The target is Toxin Y4kP, from bacteria.

Target sequence: MQLKWTDLAVTDLEKIEVHIAQENSPTVAIDVVINIIDSSHLILSEHPRAGRQGRLKNTRELVINGLPFIVIYRENIITNCIEILRVLHDAQQWPNAD

Starting antibody Fv, numbered sequentially along each chain: VH: QVQLVQSGAEVKKPGASVKVSCKASGYTFTDYFMHWVRQAPGQGLEWMGRIIPLNRDTKYAPRLQDRVTMTRDTSTSTVYMELSSLRSEDTAVYYCARARLHSMAYWGQGTTVTVSS VL: DVVMTQSPLSLPVTLGQPASISCKSSQSLLRGKKVTALNWFQQRPGQSPRRLIYWASWLDSGVPDRFSGSGSGTDFTLKISRVEAEDVGVYYCMQNVNGLATFGQGTRLEIK

Predicted structure:
């Protein structure tokens, strides 16, 4: 099953990279982003229901092993793909109460 | 929307220096890496280096590292590229480009630098 | 230095037909299990370059889906399923696996 990354999810990865580069180094930051992508593909392409039921209807949440990040995704049965909607730090509020 | 607006064309003599500016708007300036790429007339693209505006960290192409300096001014959201000891083969269009996921996603309009005797 | 080699350097194509551009690197561009540090750029005549594809196969926003990238390790391909007049220009591959970027020589695509 193929993964598709939304523009919001890609932007989430960029913000994660900048945050980690600020606190560690650019090298550590890119390795974390790569780990999130690799883990998502390895797990969800074979096990699309591996994530827990998400807070929003028709979403699931995958906790990335060893990292404080959660991948928010949904299965699109019509296109037979997994849509990666967001990548959030596990302490972040989502969806926002605004 | 992301905009990168570069300074105007320059004509220089051999041995001089040139400093090209790149003013960014439409995003948080310090959140993204900035690259410089040049293109000699009729030639391909040559990567010159990149700066991380947040902390000024730079990485330069080995072929140019003795002559290139990249700086930035966060108060004006501007990146600068300075190339010293100019030669005729430095005649090129110079581009700034903002990274997205480590490579040049948004490009400036280019700055023509001509080095002639 | 990672050397990027493109072929062909000149590619005349009939309008509406597919086009394929090869890019080979002197060393592996794999950075993780799925992430490959290979990018494709298009430069139309008189314009700044435009990124089409990053990480070997990830299509940039606003790029038509007739463009696709494939390959892994050291051998990569950019494909255009049906060439349109607006596709005329020079295409560059670029690697940035170790933070030092290098471009291929470019492939000039022309309508014959």
């Amino acid at each position: 099953m193929q993964l598709k990354w939304t523009d919001l999810a890609v932007t989430d990865l960029e913000k994660i990279e900048v945050h980690i580069a600020q606190e560690n180094s650019p090298t550590v930051a890119i390795d974390v982003v790569i780990n999130i992508i690799d883990s998502s593909h390895l797990i969800l392409s074979e096990h699309p229901r591996a994530g827990r039921q998400g807070r929003l209807k028709n979403t699931r949440e995958l906790v990335i092993n060893g990292l404080p990040f959660i991948v928010i995704y949904r299965e699109n049965i019509i296109t037979n793909c997994i849509e990666i909607l967001r990548v959030l730090h596990d302490a972040q509020q989502w969806p926002n109460a605004d | 929307q992301v905009q990168l607006v570069q300074s105007g064309a320059e004509v220089k003599k051999p041995g001089a220096s040139v400093k090209v500016s790149c003013k960014a708007s439409g995003y948080t300036f310090t959140d993204y890496f900035m690259h410089w790429v040049r293109q000699a007339p009729g030639q391909g693209l040559e990567w010159m280096g990149r700066i991380i505006p947040l902390n000024r960290d730079t990485k330069y192409a080995p072929r140019l590292q003795d002559r290139v300096t990249m700086t930035r001014d966060t108060s004006t959201s501007t990146v600068y590229m300075e190339l010293s000891s100019l030669r005729s083969e430095d005649t090129a269009v110079y581009y700034c480009a903002r990274a997205r996921l480590h490579s040049m996603a948004y490009w400036g309009q280019g700055t023509t630098v001509t080095v002639s005797s | 230095d990672v050397v990027m080699t493109q072929s062909p350097l000149s590619l005349p194509v009939t309008l509406g037909q597919p086009a394929s551009i090869s890019c080979k690197s002197s060393q592996s561009l794999l950075r993780g299990k799925k992430v490959t540090a290979l990018n494709w750029f298009q430069q139309r005549p008189g314009q700044s370059p435009r990124r089409l594809i990053y990480w070997a196969s990830w299509l940039d926003s606003g790029v038509p889906d007739r463009f696709s990238g494939s390959g892994s390790g050291t051998d990569f391909t950019l494909k255009i399923s049906r060439v349109e007049a607006e596709d005329v220009g020079v295409y560059y591959c670029m690697q940035n696996v170790n933070g030092l970027a290098t471009f291929g020589q470019g492939t000039r695509l022309e309508i014959k």

All structures and binding effects here are predicted by computation, and none has been measured.

## Trial 1: L:Ser61Ala

The binder's light and heavy chains are marked L: and H:, and target residues have no prefix. L:Ser61, in CDR-L2, only grazes Asp7. L:Ser61Ala is predicted to make the binder neither more nor less potent, so serine stays. Alanine grazes Asp7 too, suggesting that the hydroxyl contributes little.

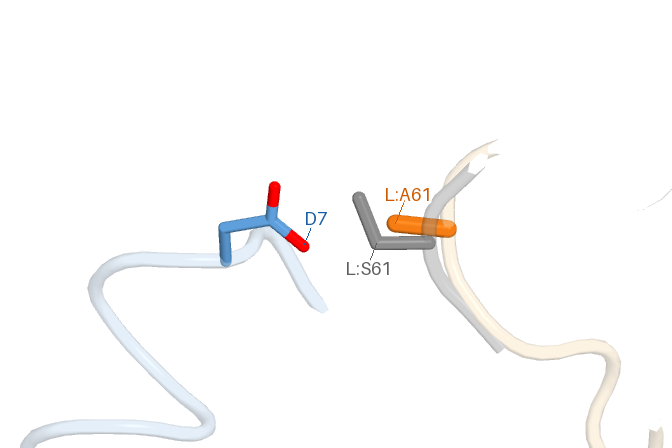
L:Ser61Ala beside Asp7, with the old side chain gray, the new one orange and the target's residues blue. The close-ups each come from a single predicted structure, whose polar contacts are dashed; the text counts only contacts that most of the models share.

## Trial 2: L:Gly32Asn

L:Gly32, in CDR-L1, lies just within reach of Ile34 and Asp38. The binder with L:Gly32Asn is predicted to underperform the best design so far. It has no reliable modelled pose, so its contacts are unknown, but the loop may lack room for a side chain.

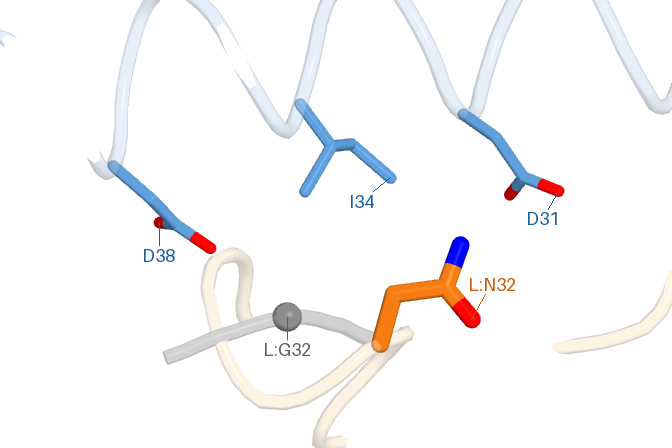
L:Gly32Asn laid onto the earlier design's pose, near target Asp31, Ile34 and Asp38.

## Trial 3: H:Leu101Arg

Consider H:Leu101Arg, in CDR-H3, where leucine rests against Val10 and Glu14 and makes a backbone hydrogen bond to Glu14. Relative to the best design so far, predicted affinity is lowered. The variant cannot be placed with confidence. Arginine might seem suited to Glu14, but the position probably favors compact nonpolar packing.

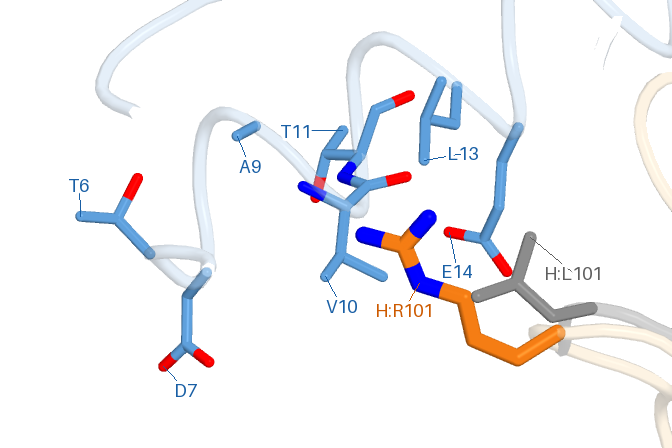
H:Leu101Arg laid onto the earlier design's pose, near Val10, Thr11, Leu13 and Glu14.

## Trial 4: L:Gly32Ala

The L:Gly32Ala variant adds just a methyl group where glycine skims Ile34 and Asp38. It is modelled as a weaker binder than the best design so far. Its pose is uncertain, but a penalty for so small an addition suggests tight space or a backbone shape that favors glycine.

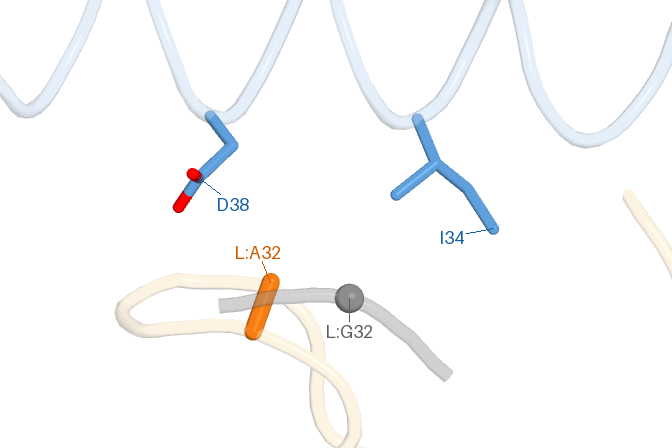
L:Gly32Ala beside Ile34 and Asp38.

## Trial 5: L:Trp58Arg

L:Trp58, in CDR-L2, lies against Trp5 and Ile37. L:Trp58Arg is predicted to render the binder less potent. No dependable pose emerges, though a flexible, charged side chain is probably a poor substitute for a broad ring on this hydrophobic patch.

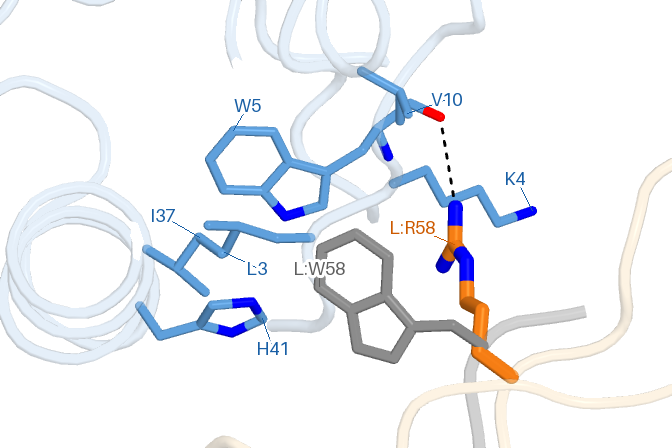
L:Trp58Arg among Leu3, Lys4, Trp5, Val10, Ile37 and His41.

## Trial 6: L:Gly32Pro

L:Gly32Pro puts a rigid ring where glycine brushes Ile34 and Asp38. This binder is expected to underperform the best design so far, still the starting sequence. Its contacts cannot be assigned. With asparagine, alanine and proline all disfavored, the loop likely depends on glycine's small size or backbone freedom.

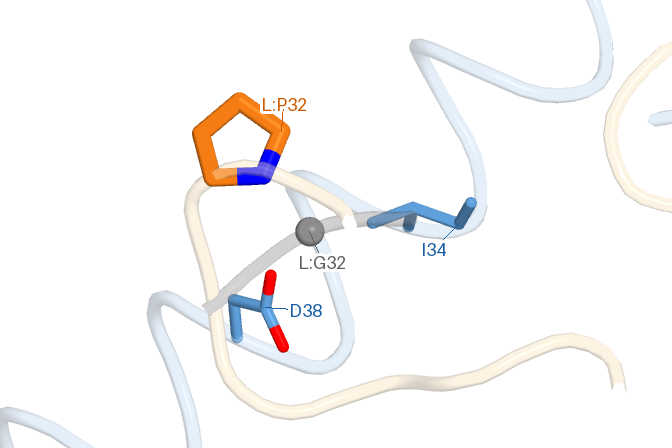
L:Gly32Pro beside Ile34 and Asp38.

## Trial 7: H:Phe33Val

Consider H:Phe33Val, in CDR-H1, where phenylalanine makes only glancing contact with Glu17 and Pro26. Predicted affinity is raised greatly, and this becomes the best design so far.

Valine settles against Pro26. Elsewhere, H:Asp31 gains contact with Gln22, L:Trp58 reaches Leu13, and H:Leu101 forms a backbone hydrogen bond to Glu17. H:His102 loses its hydrogen bond to Glu17, and L:Arg31 leaves Ile30. The benefit may come from this wider adjustment more than from valine's own contact.

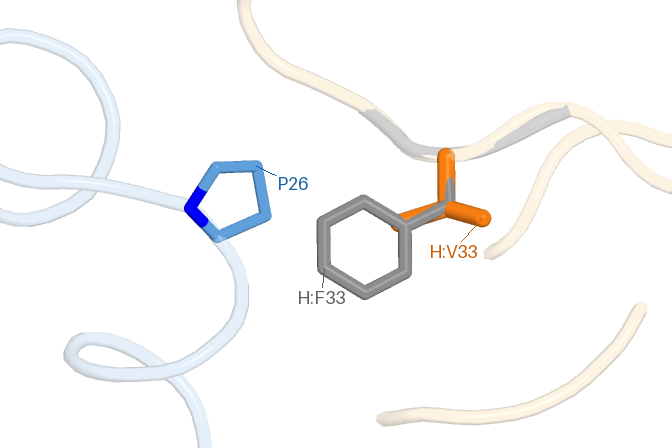
H:Phe33Val beside Pro26, with the old binder laid onto the new pose.

## Trial 8: L:Trp58Gln

The L:Trp58Gln variant is built from the best design so far, whose tryptophan now touches Trp5, Val10, Leu13 and Ile37. It is predicted to be a much weaker binder.

Glutamine merely skims Leu3, Lys4, Trp5 and His41, and the pose shifts. H:Arg100 gains contacts with Asp7 and Val10, and H:Leu101 with Val10, while H:Asp31 loses Gln22 and H:Tyr32 loses Val18. Together with the arginine result, this suggests that the large aromatic ring anchors the binder on a nonpolar surface.

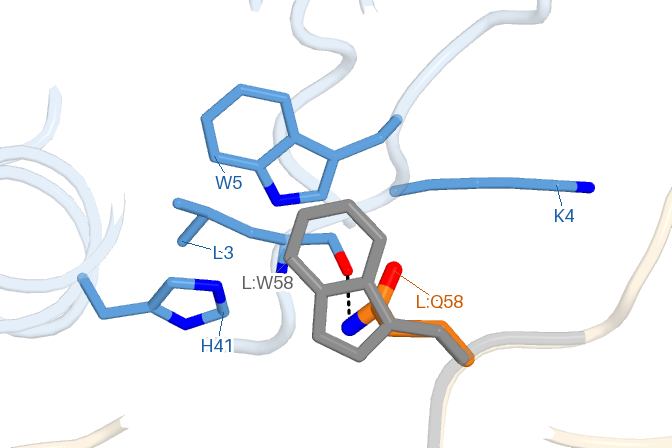
L:Trp58Gln near Leu3, Lys4, Trp5 and His41, with the old binder laid onto the new pose.

## Trial 9: L:Lys34Thr

L:Lys34, in CDR-L1, makes a backbone hydrogen bond to Asp38 and leans on Asp38, His41 and Leu42. L:Lys34Thr renders the binder more potent in the predictions, and the change is carried forward.

Threonine keeps the backbone bond and the contacts with His41 and Leu42, and adds another hydrogen bond to Asp38. Neighboring L:Lys33 also gains packing against Asp38. A hydroxyl on a short side chain can engage a carboxylate with little loss of freedom, which plausibly explains the gain.

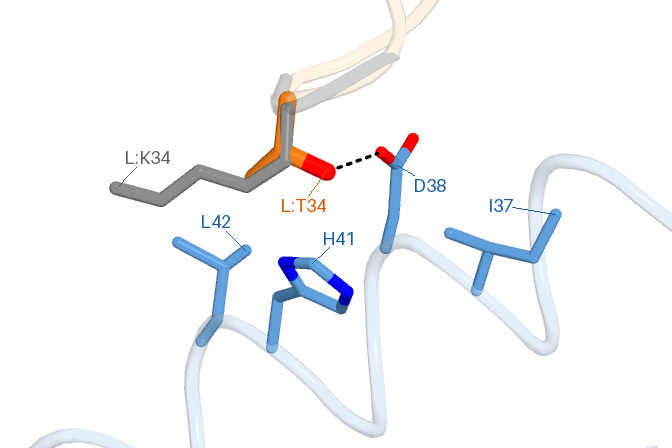
L:Lys34Thr among Ile37, Asp38, His41 and Leu42.

## Trial 10: H:His102Gly

H:His102, in CDR-H3, rests on Ile30. The binder with H:His102Gly matches the best design so far in computed affinity, so histidine stays. Glycine hardly reaches Glu17 and Ile30, which suggests that the ring's packing is dispensable.

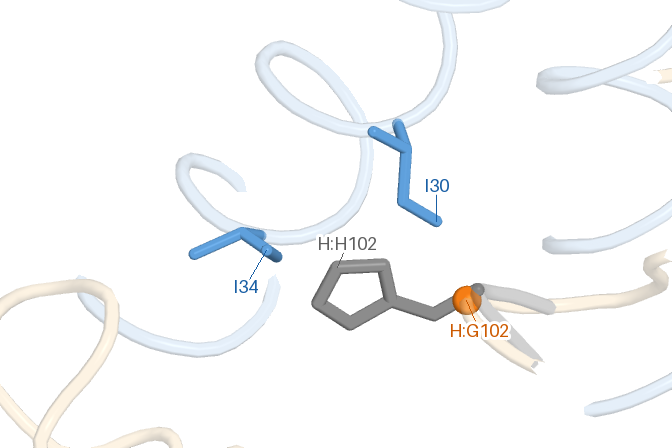
H:His102Gly near Ile30 and Ile34.

## Trial 11: H:Val33Trp

Consider H:Val33Trp, which puts a large ring where valine meets Pro26. Predicted affinity is neither raised nor lowered, and valine is retained.

Tryptophan touches Pro26 and Ile30. H:Tyr32 gains packing with Glu14, and H:His102 gains contact with Ile34 and a hydrogen bond to Glu17, while H:Leu101 loses its backbone bond to Glu17. These shifts may cancel out. Since tryptophan is tolerated, bulk alone cannot explain phenylalanine's poorer showing.

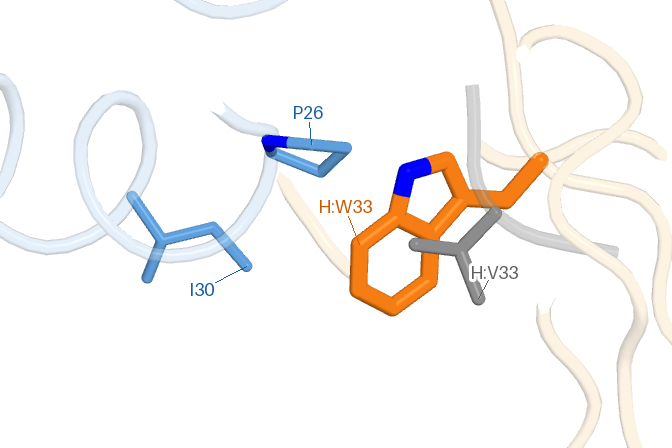
H:Val33Trp beside Pro26 and Ile30.

## Trial 12: H:Leu101Asp

The H:Leu101Asp variant replaces a leucine that now sits against Leu13 and Glu14 and makes a backbone hydrogen bond to Glu17. It is modelled as a far weaker binder than the best design so far. Aspartate brings a negative charge close to Glu17, probably adding repulsion to the loss of packing. Arginine was also disfavored, so this position seems to need nonpolar surface more than either charge.

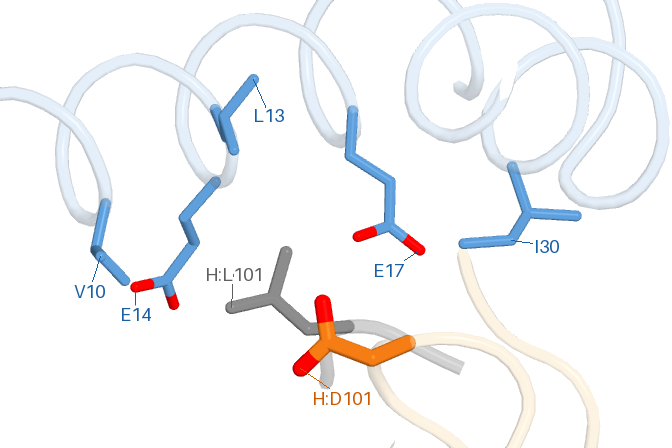
H:Leu101Asp among Val10, Leu13, Glu14, Glu17 and Ile30.

## Trial 13: H:Val33Asp

H:Val33Asp swaps the valine against Pro26 for a small acid. It is predicted to leave the binder about as potent as before, and is not kept.

Aspartate makes no lasting target contact. H:Tyr32 gains packing with Glu14, while H:Leu101 loses its backbone bond to Glu17 and L:Trp55 loses the target's Val33. Touching Pro26 from here therefore appears optional, and the contacts do not explain why phenylalanine alone fares poorly.

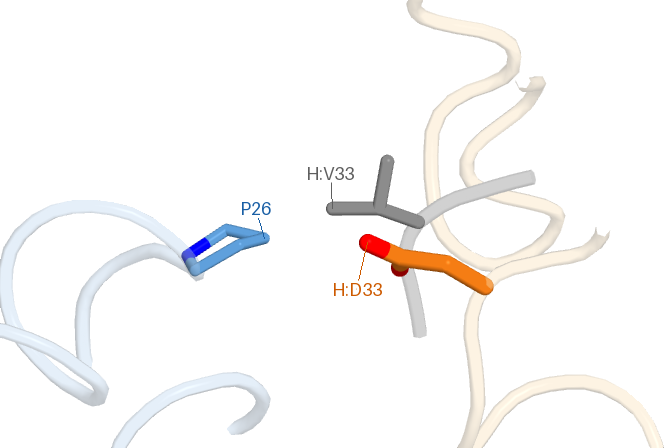
H:Val33Asp near Pro26.

## Trial 14: H:Ile52Tyr

H:Ile52, in CDR-H2, touches Pro26. The binder with H:Ile52Tyr is predicted to outbind the best design so far, and takes its place.

Tyrosine keeps that contact, adds packing with Ala21, and hydrogen-bonds to the backbone of Ala21 and Gln22. Elsewhere, H:Tyr32 gains packing with Glu14 and H:Leu54 with Gln22, and H:His102 forms a backbone hydrogen bond to Glu17. Tyrosine likely suits this spot because its ring covers nonpolar surface while its hydroxyl reaches exposed backbone groups.

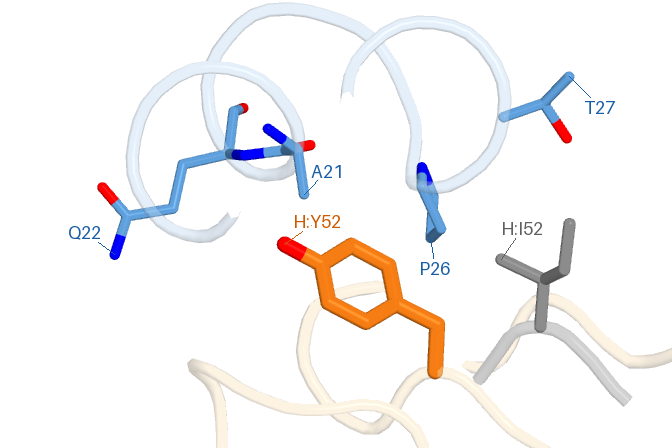
H:Ile52Tyr among Ala21, Gln22, Pro26 and Thr27.

## Trial 15: H:Leu54Glu

Consider H:Leu54Glu, in CDR-H2, where leucine lies against Gln22. Computed affinity is essentially unchanged, so leucine stays. Glutamate only brushes Gln22, suggesting that this contact carries little weight.

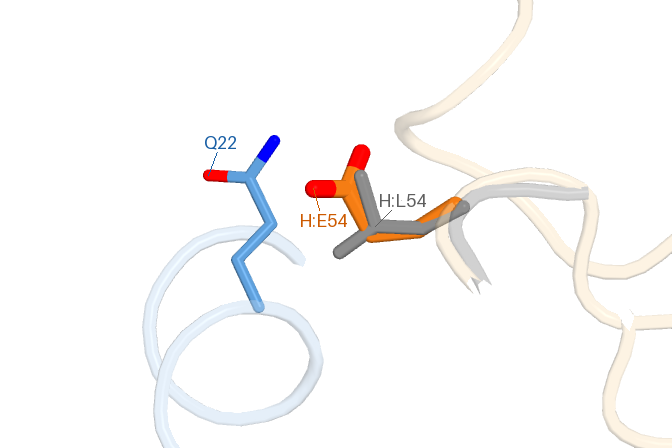
H:Leu54Glu beside Gln22.

## What the predictions favor

The best design overall carries H:Phe33Val/H:Ile52Tyr/L:Lys34Thr. Its interface is modelled with confidence, and it is predicted to bind far better than the start.

Its sequence: VH: QVQLVQSGAEVKKPGASVKVSCKASGYTFTDYVMHWVRQAPGQGLEWMGRIYPLNRDTKYAPRLQDRVTMTRDTSTSTVYMELSSLRSEDTAVYYCARARLHSMAYWGQGTTVTVSS VL: DVVMTQSPLSLPVTLGQPASISCKSSQSLLRGKTVTALNWFQQRPGQSPRRLIYWASWLDSGVPDRFSGSGSGTDFTLKISRVEAEDVGVYYCMQNVNGLATFGQGTRLEIK

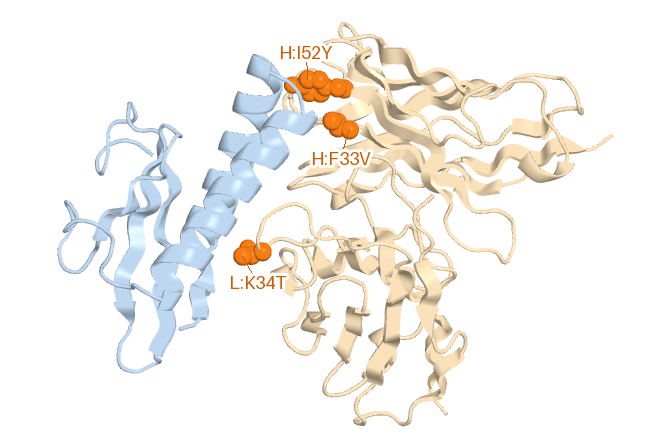
The whole final complex, with the target pale blue, the binder pale orange and the side chains that differ from the start as orange spheres.

Against this largely helical site, the predictions favor two hydrophobic anchors: the broad ring of L:Trp58 on Trp5, Val10, Leu13 and Ile37, and nonpolar H:Leu101 on Leu13 and Glu14. They also favor well-placed hydroxyls, with L:Thr34 bonding to Asp38 and H:Tyr52 to the backbone of Ala21 and Gln22. Modelled salt bridges join H:Arg98 and H:Arg100 to Glu14, and L:Arg31 to the target's Asp31, though no trial tests them.

H:Val33 can give way to tryptophan or aspartate, and L:Ser61, H:Leu54 and H:His102 each tolerate the one change tried. The predictions argue against phenylalanine in place of H:Val33, a side chain at L:Gly32, a polar or charged replacement for L:Trp58, and either charge at H:Leu101, particularly an acid next to Glu17.